The target is the pyruvate dehydrogenase complex repressor from Burkholderiales, possibly just one domain of it: MGQRSEPDSALGHVVRQIESRLLDPDLKPGARLPSERAMAEAFGTSRSTVREAVARLVARGALETRRGAGVFVSAAPQVMPDSLWLQRSGEGAPQRRETLEFRAIFECCVARFAAERASAEERKRLGTVLRDMTRAVEAGDVDAEARGDATFHLTLAAMAHNFMLTRFYTTVVDQLRDHITRNTYAAMLDLPHAKARSIARLAQHESIYRAICERAPEGAAQAMAQHLAFVGEQFNAG

The starting design was a 71-residue minibinder: DSIEYYIERAYELIPELKEKIKEDGGFSDESYEILDKIAEDFFKILARAIKEGNRELFKIAIDIFERGVKL

Predicted complex (target, then binder):
């Protein structure tokens, strides 16, 4: 029962491409988007289609215009409490449990849809992220591993091509990035057997990636569920 | 507005969005506006559920989420 792909127009396609770009970990809130002409060229579409797509995303609060200065990624969080996933460090076990429960439901949907809907180019991009993570684990590079973990999940979200999932991610992208990054830092710095845990997480990410490349939606969802269960169990040993 | 308002609105808007997508043969500006309201309602319910540890609100938020992704 995957999401229908019937938003068929060039406009719908461009909206999804911009939304996917908003999940790019290098594109921060407040960042300036390329010109309409540059985006039209990159997406292989008309400038008027890009303009209309941008206008829709501005109306939805994902982008904002600044008179004479261009179009920018919105910095304002929607209605999500600013402390939900950023729980200012030290989040208690109940809040972590519920956040991870939601993540499990949400990200399994993401994995399922990505397996169904990702383009070959998107699968290649996810593979590059995974290779960067492998190098980070091999080098023992804590910062690169934590950033790579967050980058993997956000890149995957862009591959799901579902309006509700994309809307959620564009609303909370910074909070989710920070949450994942902090959890991975904690696993590496505060828990025993850090190297073994890093290797296990990498293998889990590889399993998700493989299921997506095999276009196996239920396999991808299952691999994600196993990964998030592992993440949650890391903190229950205290 | 009360949490009951957001719950009622989300459940009213989901079938409305489904019908509007059908009428328009896809997403239109009006469909996106309805989707945005559903997303707002979802986030308010979820945030309250997590803050209060309210399992019933959490189940409601998840139900709204699942119905939305099926559109």
């Amino acid at each position: 029962m995957g999401q229908r792909s019937e938003p068929d127009s060039a406009l719908g396609h461009v909206v999804r491409q911009i939304e996917s770009r908003l999940l790019d970990p290098d594109l921060k809130p407040g960042a300036r988007l390329p010109s309409e002409r540059a985006m039209a060229e990159a997406f292989g579409t008309s400038r008027s289609t890009v303009r209309e797509a941008v206008a829709r995303l501005v109306a939805r609060g994902a982008l904002e215009t600044r008179r004479g200065a261009g179009v920018f990624v919105s910095a304002a969080p929607q209605v999500m409490p600013d402390s939900l996933w950023l729980q200012r460090s030290g989040e208690g076990a109940p809040q972590r449990r519920e956040t991870l429960e939601f993540r499990a439901i949400f990200e399994c949907c993401v994995a399922r849809f990505a397996a169904e809907r990702a383009s070959a180019e998107e699968r290649k991009r996810l593979g590059t992220v995974l290779r960067d993570m492998t190098r980070a684990v091999e080098a023992g590079d804590v910062d690169a591993e934590a950033r790579g973990d967050a980058t993997f999940h956000l890149t995957l979200a862009a591959m799901a091509h579902n309006f509700m999932l994309t809307r959620f991610y564009t609303t909370v992208v910074d909070q989710l990035r920070d949450h994942i990054t902090r959890n991975t830092y904690a696993a590496m710095l505060d828990l025993p057997h850090a190297k073994a845990r890093s290797i296990a997480r990498l293998a889990q990410h590889e399993s998700i990636y493989r299921a997506i490349c095999e276009r196996a939606p239920e396999g991808a969802a299952q691999a994600m569920a196993q990964h998030l269960a592992f993440v949650g169990e890391q903190f229950n040993a205290g | 507005d009360s949490i009951e308002y957001y719950i009622e609105r989300a459940y009213e808007l989901i079938p409305e969005l489904k019908e509007k997508i059908k009428e328009d043969g896809g997403f239109s500006d009006e469909s996106y506006e309805i989707l945005d309201k559903i997303a707002e309602d979802f986030f308010k319910i979820l945030a309250r559920a997590i803050k209060e540890g309210n399992r019933e609100l959490f189940k409601i938020a998840i139900d709204i989420f699942e119905r939305g992704v099926k559109l």

The site was a mostly helical surface of the target, with hydrophobic side chains such as Phe102, Ile105, Phe163, Met164, Leu165 and Phe168. The binder laid its second and third helices across them. Acidic residues on its second helix paired with the target's Arg56 and Arg167, while an arginine on its third helix met the target's Glu98 and Glu101. Nothing here was measured: every structure and every effect on binding is a prediction.

Each round mutated the best design so far, called the template.

## Round 1: Phe43Lys

With Phe43Lys, predicted binding was weaker. Phe43, on the binder's second helix, had rested against the target's Val79, Met80, Phe168 and Thr171. The mutant could not be placed reliably, so the lysine's contacts were unknown. Losing the ring's packing may have been more than this particular sequence could absorb. The starting design remained the template.

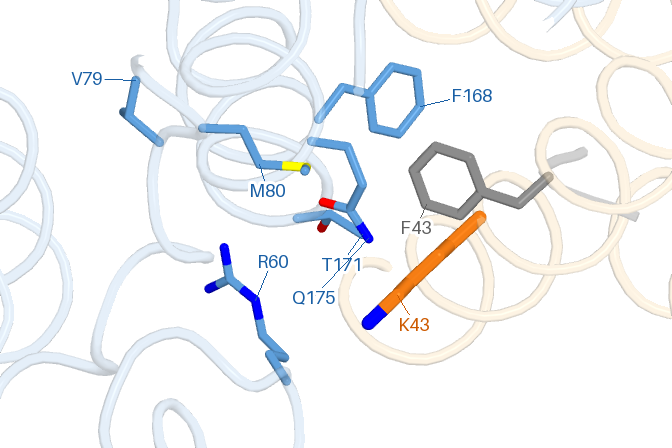
Phe43Lys near target Val79, Met80, Phe168 and Thr171, with the old side chain in gray, the new one in orange and target residues in blue. The close-ups each come from a single predicted structure, whose polar contacts are dashed; the description keeps to bonds found in a majority of the models.

## Round 2: Leu35Tyr

Leu35Tyr lowered computed binding and was dropped. The leucine, also on the second helix, had touched the target's Phe163 and Met164. Tyrosine is bulkier and carries a polar hydroxyl, so it may have crowded that spot, though no dependable structure emerged to confirm this.

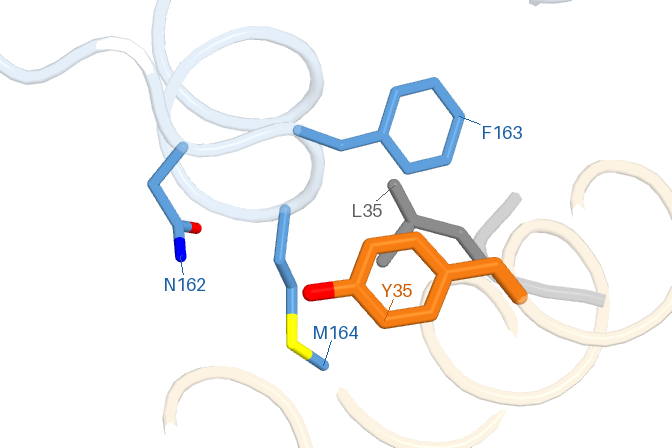
Leu35Tyr beside target Asn162, Phe163 and Met164.

## Round 3: Val69Asp

After Val69Asp, predicted affinity fell steeply. Near the end of the binder's third helix, Val69 had nestled among the target's Phe113, Met164 and Leu165, with a backbone hydrogen bond to target Asn162. The mutant had no clear binding position. A likely reason is the cost of taking a carboxylate out of water and setting it among nonpolar side chains. The valine stayed.

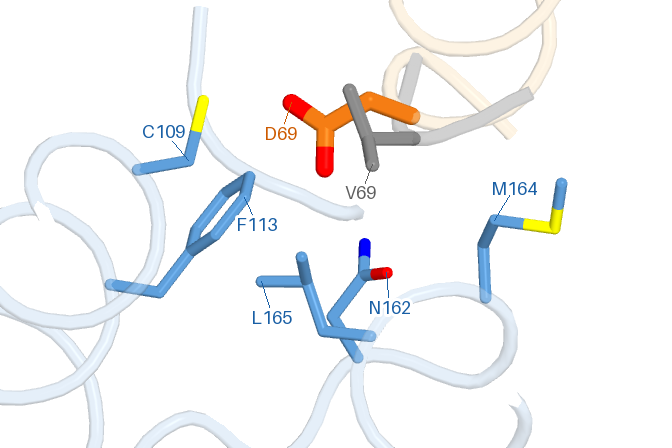
Val69Asp, overlaid on the template's pose, with target Phe113, Asn162, Met164 and Leu165.

## Round 4: Asp36Glu/Ile50Asn/Arg55Asn

The combination Asp36Glu/Ile50Asn/Arg55Asn weakened predicted binding, leaving the template unchanged. The binder's Asp36 had lain against target Arg60 and formed a salt bridge with target Arg167. Its Ile50 had touched target Leu84, and its Arg55 had paired with target Glu98 and Glu101, despite the target's Arg97 nearby. The asparagines removed a hydrophobic side chain and a positive charge, but the complex was uncertain and no single mutation could be blamed.

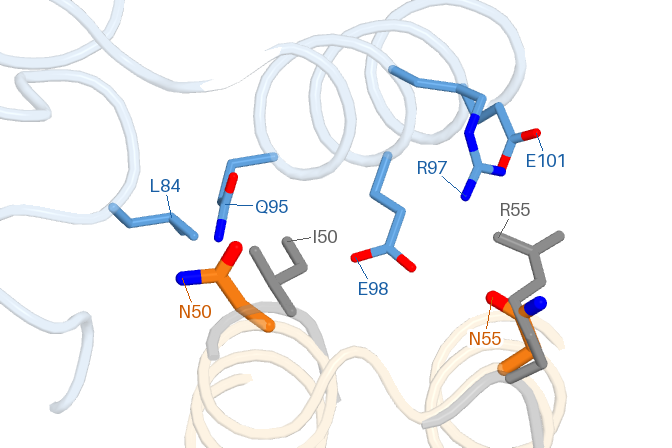
Ile50Asn and Arg55Asn, overlaid on the template's pose, with target Leu84, Arg97, Glu98 and Glu101.

## Round 5: Asp24Gly/Asp36Glu/Ala47Asp

With Asp24Gly/Asp36Glu/Ala47Asp, computed binding went up, and all three mutations entered the template. Position 24, on the binder's first helix, had no lasting contact with the target before or after. The longer Glu36 formed salt bridges with both Arg60 and Arg167 of the target. Binder Asp47 kept alanine's contact with target Pro81 and added hydrogen bonds to the target's Ser83 and the backbone of its Asp82 and Ser83.

Elsewhere, binder Ile38 and Ala39 reached target Met164 and Arg167 respectively, while binder Tyr32 left target Phe163. The new polar contacts may have helped, but the gain belonged to the set as a whole.

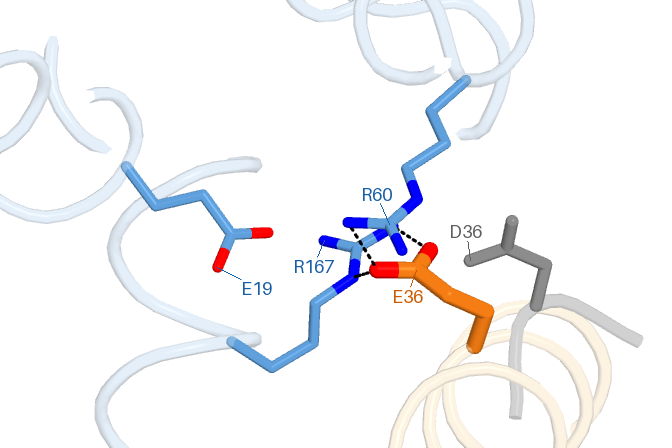
Asp36Glu with target Glu19, Arg60 and Arg167.

## Round 6: Phe27Leu/Phe42Arg/Phe58Arg

Phe27Leu/Phe42Arg/Phe58Arg made predicted binding much weaker and was discarded. Phe27, in a binder loop, had leaned on target Phe163. Binder Phe42 had met the target's Phe102 and Phe168, and binder Phe58 had covered the target's Glu98, Glu101 and Phe102. No convincing complex formed in the prediction. Crowding arginines around the target's aromatic rings was a plausible cause, although neither arginine was tested alone.

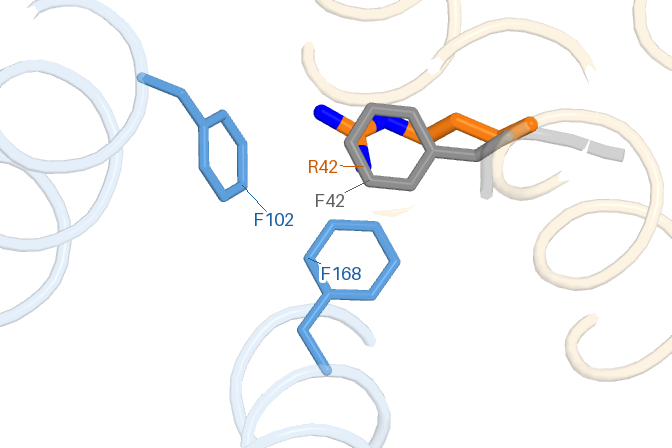
Phe42Arg, overlaid on the template's pose, with target Phe102 and Phe168.

## Round 7: Leu35Gly

Leu35Gly raised predicted affinity and was carried forward. The leucine had been resting on the target's Met164 and Arg167, which glycine only grazed. However, binder Leu17 now reached target Phe163 and Met164, and binder Tyr32 returned to target Phe163. The gain came even though binder Glu36 lost its hold on target Arg167.

Glycine usually destabilizes a helix, but here the missing side chain may have let its neighbors close in. Limited room would also fit the result with tyrosine in round 2.

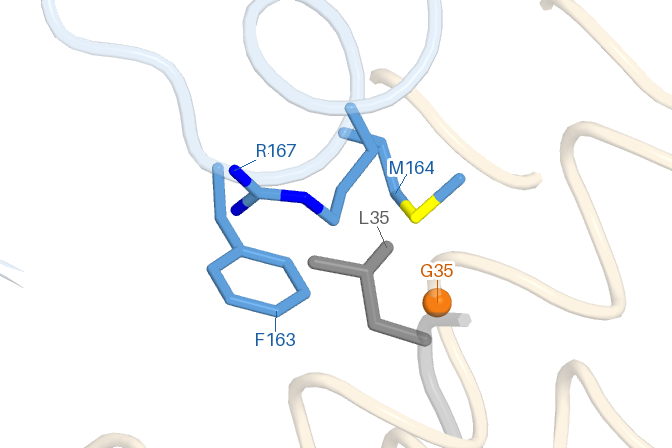
Leu35Gly with target Phe163, Met164 and Arg167.

## Round 8: Asp29Ile/Tyr32Val/Gly35Ile

For Asp29Ile/Tyr32Val/Gly35Ile, computed binding went down sharply. The binder's Asp29 had only brushed the target, and isoleucine found no steady partner. Its Tyr32 had contacted the target's Arg16, Phe163 and Arg167, whereas valine scarcely reached target Ala59.

Binder Ile35 did meet target Met164 and Arg167, but the whole binder shifted. Its Leu17 came off target Phe163 and Met164, and its Phe43 came off target Met80. Renewed bulk at position 35 and the missing tyrosine ring were both possible causes. None of the mutations was kept.

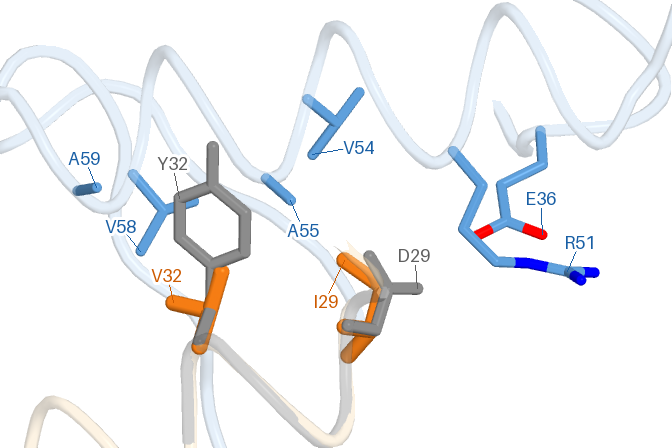
Asp29Ile and Tyr32Val, with the old binder overlaid on the new pose, near target Arg51, Val54, Ala55, Val58 and Ala59.

## Round 9: Glu36Asp

Glu36Asp, a return to the starting residue, strengthened predicted binding and joined the template. The glutamate had paired with target Arg60 but sat close to the target's negatively charged Glu19. The shorter aspartate paired with target Arg167 instead, while target Arg60 gained a salt bridge from binder Asp29 and packing from binder Tyr32.

This arrangement of charges apparently outweighed losses on the third helix, where binder Phe65 left target Phe102 and binder Val69 left target Phe113.

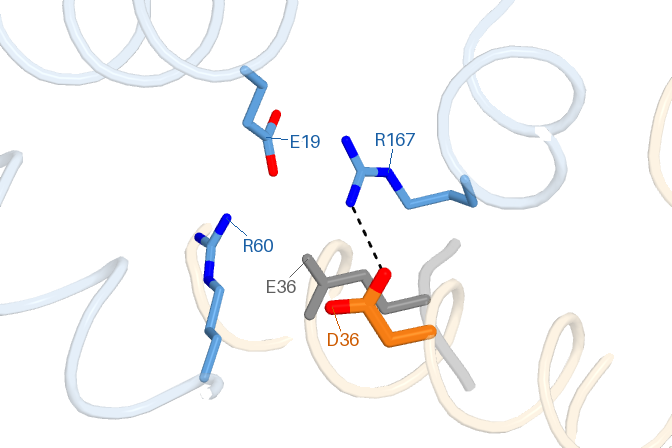
Glu36Asp with target Glu19, Arg60 and Arg167.

## Round 10: Gly68Met

Gly68Met brought a large fall in predicted affinity, so the glycine stayed. On the binder's third helix, it had just skimmed target Met164. Methionine packed against that residue, and binder Ile62, Phe65 and Val69 gained contacts too. In exchange, binder Leu17 lost target Phe163, binder Ile38 lost target Met164, and binder Asp29 lost its salt bridge to target Arg60. The added bulk may have levered the other helices away.

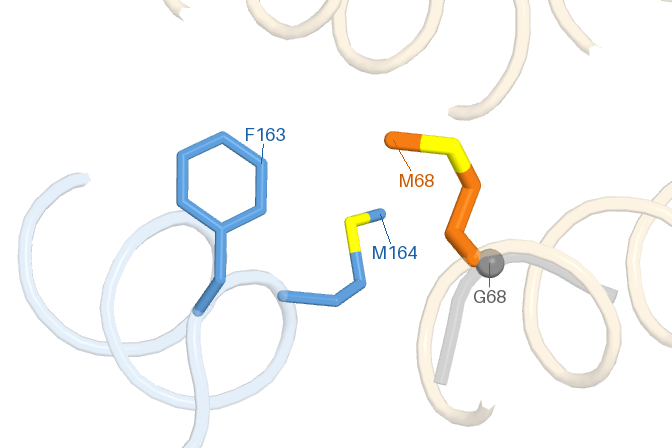
Gly68Met beside target Phe163 and Met164.

## Round 11: Arg55Asn

With Arg55Asn alone, computed binding went down. The binder's arginine had formed salt bridges with the target's Glu98 and Glu101, while the short, neutral asparagine made no consistent contact. Loss of that charge pairing was the simplest explanation, and it may have contributed in round 4 as well. The template kept Arg55.

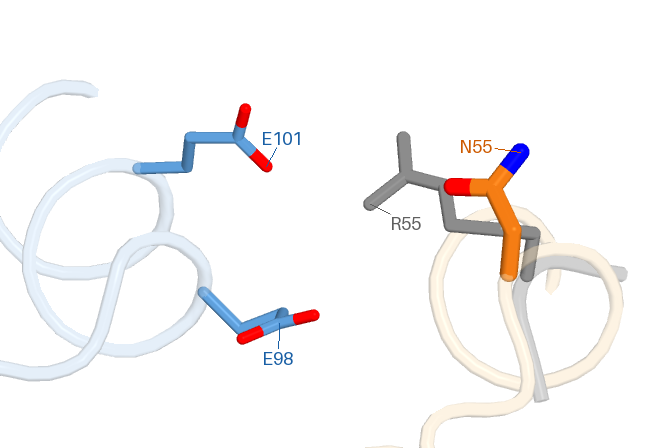
Arg55Asn with target Glu98 and Glu101.

## Round 12: Asp47Phe

Asp47Phe left predicted binding about the same and was not adopted. By now the binder's Asp47 had only a glancing contact with target Pro81, without the hydrogen bonds of round 5. Phenylalanine settled against target Met80 and Pro81, but the salt bridge from binder Asp29 to target Arg60 disappeared. The gain and loss may have canceled.

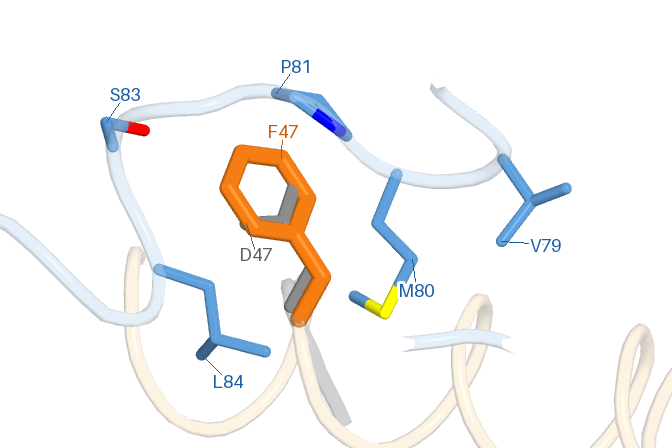
Asp47Phe near target Met80, Pro81, Ser83 and Leu84.

## Round 13: Asp47Asn/Arg55Leu/Phe58Trp

Asp47Asn/Arg55Leu/Phe58Trp gave far weaker predicted binding, and the template stood. The binder's Asp47 had little contact to lose. Leucine, though, could not replace the salt bridges from binder Arg55 to target Glu98 and Glu101, and tryptophan may have been too large where binder Phe58 had fitted against target Glu101 and Phe102. With three changes and no trustworthy structure, their shares remained unclear.

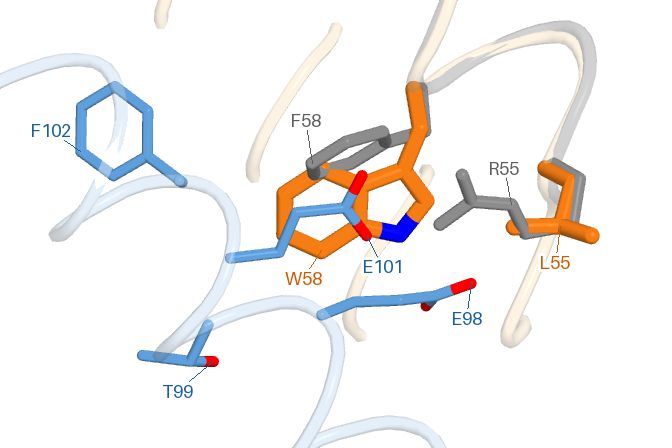
Phe58Trp and Arg55Leu, overlaid on the template's pose, with target Glu98, Thr99, Glu101 and Phe102.

## Round 14: Asp36Lys

The charge reversal Asp36Lys sent computed binding down a long way. The aspartate's salt bridge to target Arg167 vanished, and lysine hardly reached either that residue or target Arg60. Binder Asp29 also lost a salt bridge to target Arg56. These arginines probably repelled another positive charge, and Asp36 was retained.

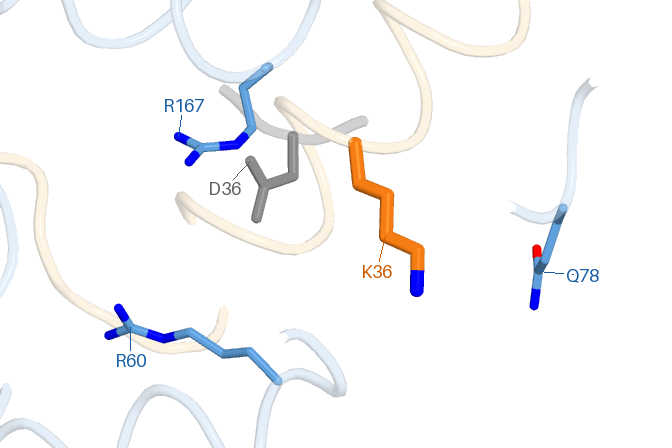
Asp36Lys with target Arg60, Gln78 and Arg167.

## Round 15: Ser28Asn

After Ser28Asn, predicted affinity was essentially unchanged. This binder loop residue had only grazed target Arg60, and asparagine had no regular partner. A swap between small polar residues at the rim seemed to matter little, and the serine stayed.

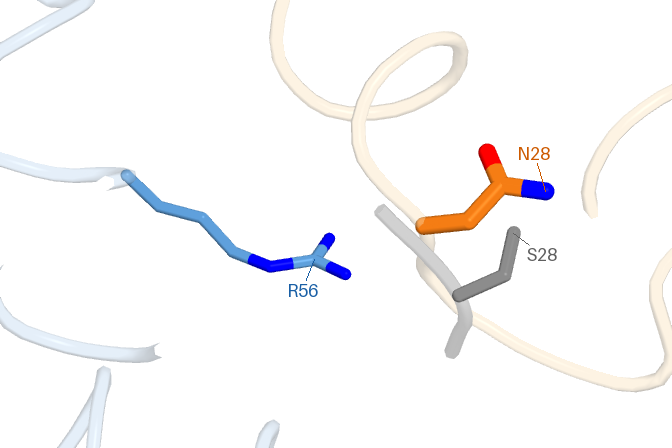
Ser28Asn near target Arg56.

## Round 16: Phe43Lys

Phe43Lys, tried again on the current template, made predicted binding stronger and was kept. The phenylalanine had contacted the target's Val79, Phe168, Thr171 and Val172. Lysine, whose long hydrocarbon stem can pack while its charged tip stays in water, held on to Thr171 and Val172.

The binder also shifted. Its Asp29 lost salt bridges to target Arg56 and Arg60, its Tyr32 left target Arg60, and its Arg55 approached the like-charged target Arg97. These contacts did not explain the gain. The contrast with round 1 showed that the mutation's predicted effect depended on the rest of the binder.

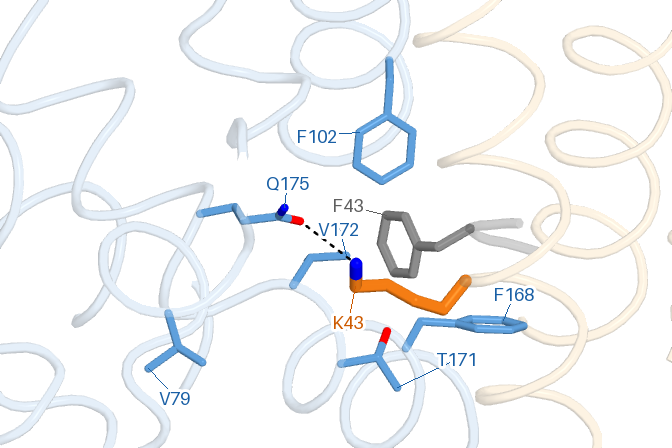
Phe43Lys with target Val79, Phe168, Thr171 and Val172.

## Round 17: Phe27Leu

With Phe27Leu, computed binding held roughly level, so the template kept phenylalanine. The ring had touched the target's Ser5 and Phe163. Leucine preserved the Phe163 contact, and binder Ile64 picked up target Phe168. This tolerance hinted that the arginines were the trouble in round 6, although the template had changed since then.

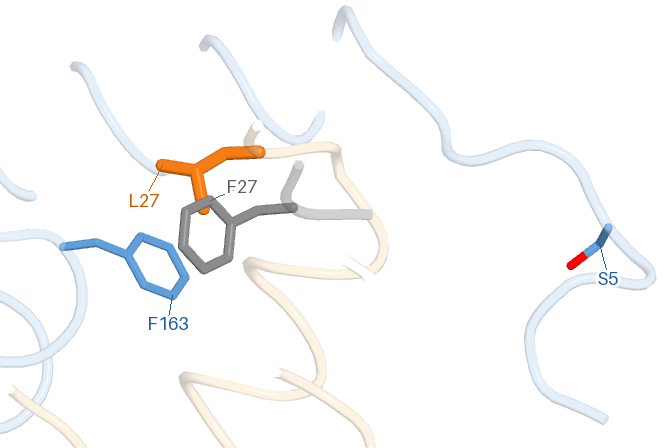
Phe27Leu with target Ser5 and Phe163.

## Round 18: Leu17Trp/Tyr32Lys/Asp47Trp

Under Leu17Trp/Tyr32Lys/Asp47Trp, predicted affinity fell heavily, and the set was rejected. Binder Trp17 contacted target Phe163 and Met164, as leucine had. Binder Tyr32 had spanned the target's Glu6, Pro7, Phe163 and Arg167, of which lysine kept only Phe163. At binder position 47, tryptophan traded target Leu84 for target Asp82, Trp85 and Gln175, while binder Lys43 lost target Val172. The missing tyrosine or the bulky tryptophans could each have contributed.

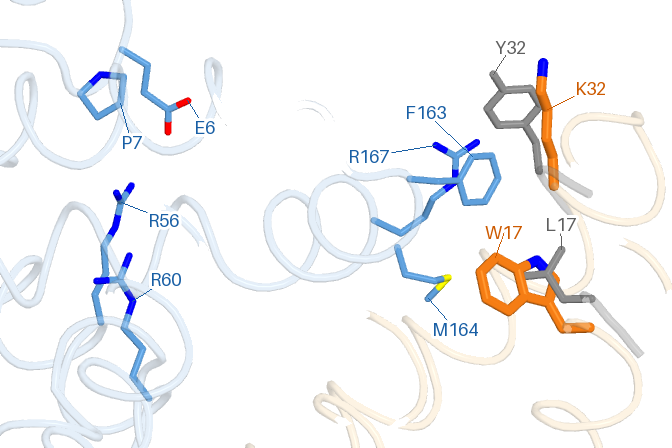
Tyr32Lys and Leu17Trp with target Glu6, Pro7, Phe163, Met164 and Arg167.

## The final design

The best design overall was the template from round 16: DSIEYYIERAYELIPELKEKIKEGGGFSDESYEIGDKIAEDFKKILDRAIKEGNRELFKIAIDIFERGVKL

It differed from the start by Asp24Gly/Leu35Gly/Phe43Lys/Ala47Asp. Its predicted binding was much stronger, and its interface was modelled with confidence.

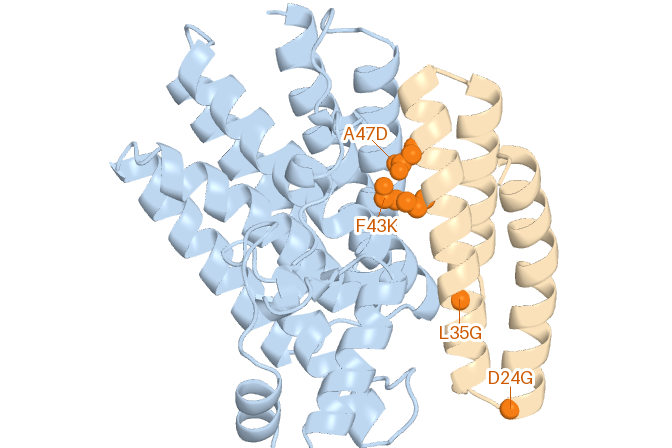
The whole final complex, with the target in pale blue, the binder in pale orange and side chains that differ from the start as orange spheres.

## What this target wants from a binder

The predictions favored a hydrophobic center. Binder Phe42, Leu46 and Phe58 gathered around target Phe102, while binder Ile62, Phe65 and Val69 together covered the target's Ile105, Phe106, Cys109, Leu165 and Phe168. Binder Leu17, Phe27 and Tyr32 met target Phe163, with leucine serving about as well at position 27. Charge in this center was disfavored, clearly at binder position 69 and possibly at 42 and 58.

On either side, they favored complementary charges: aspartate at binder position 36 for target Arg60 and Arg167, and arginine at binder position 55 for target Glu98 and Glu101. Reversing the first or neutralizing the second lowered predicted affinity. Binder positions 28 and 47 tolerated the single swaps tried, and lysine at 43 helped only in the later background.

Finally, the predictions favored leaving room around target Met164. Glycine did best among the residues tried at binder positions 35 and 68, so bulky side chains there are worth avoiding even when they add a contact of their own.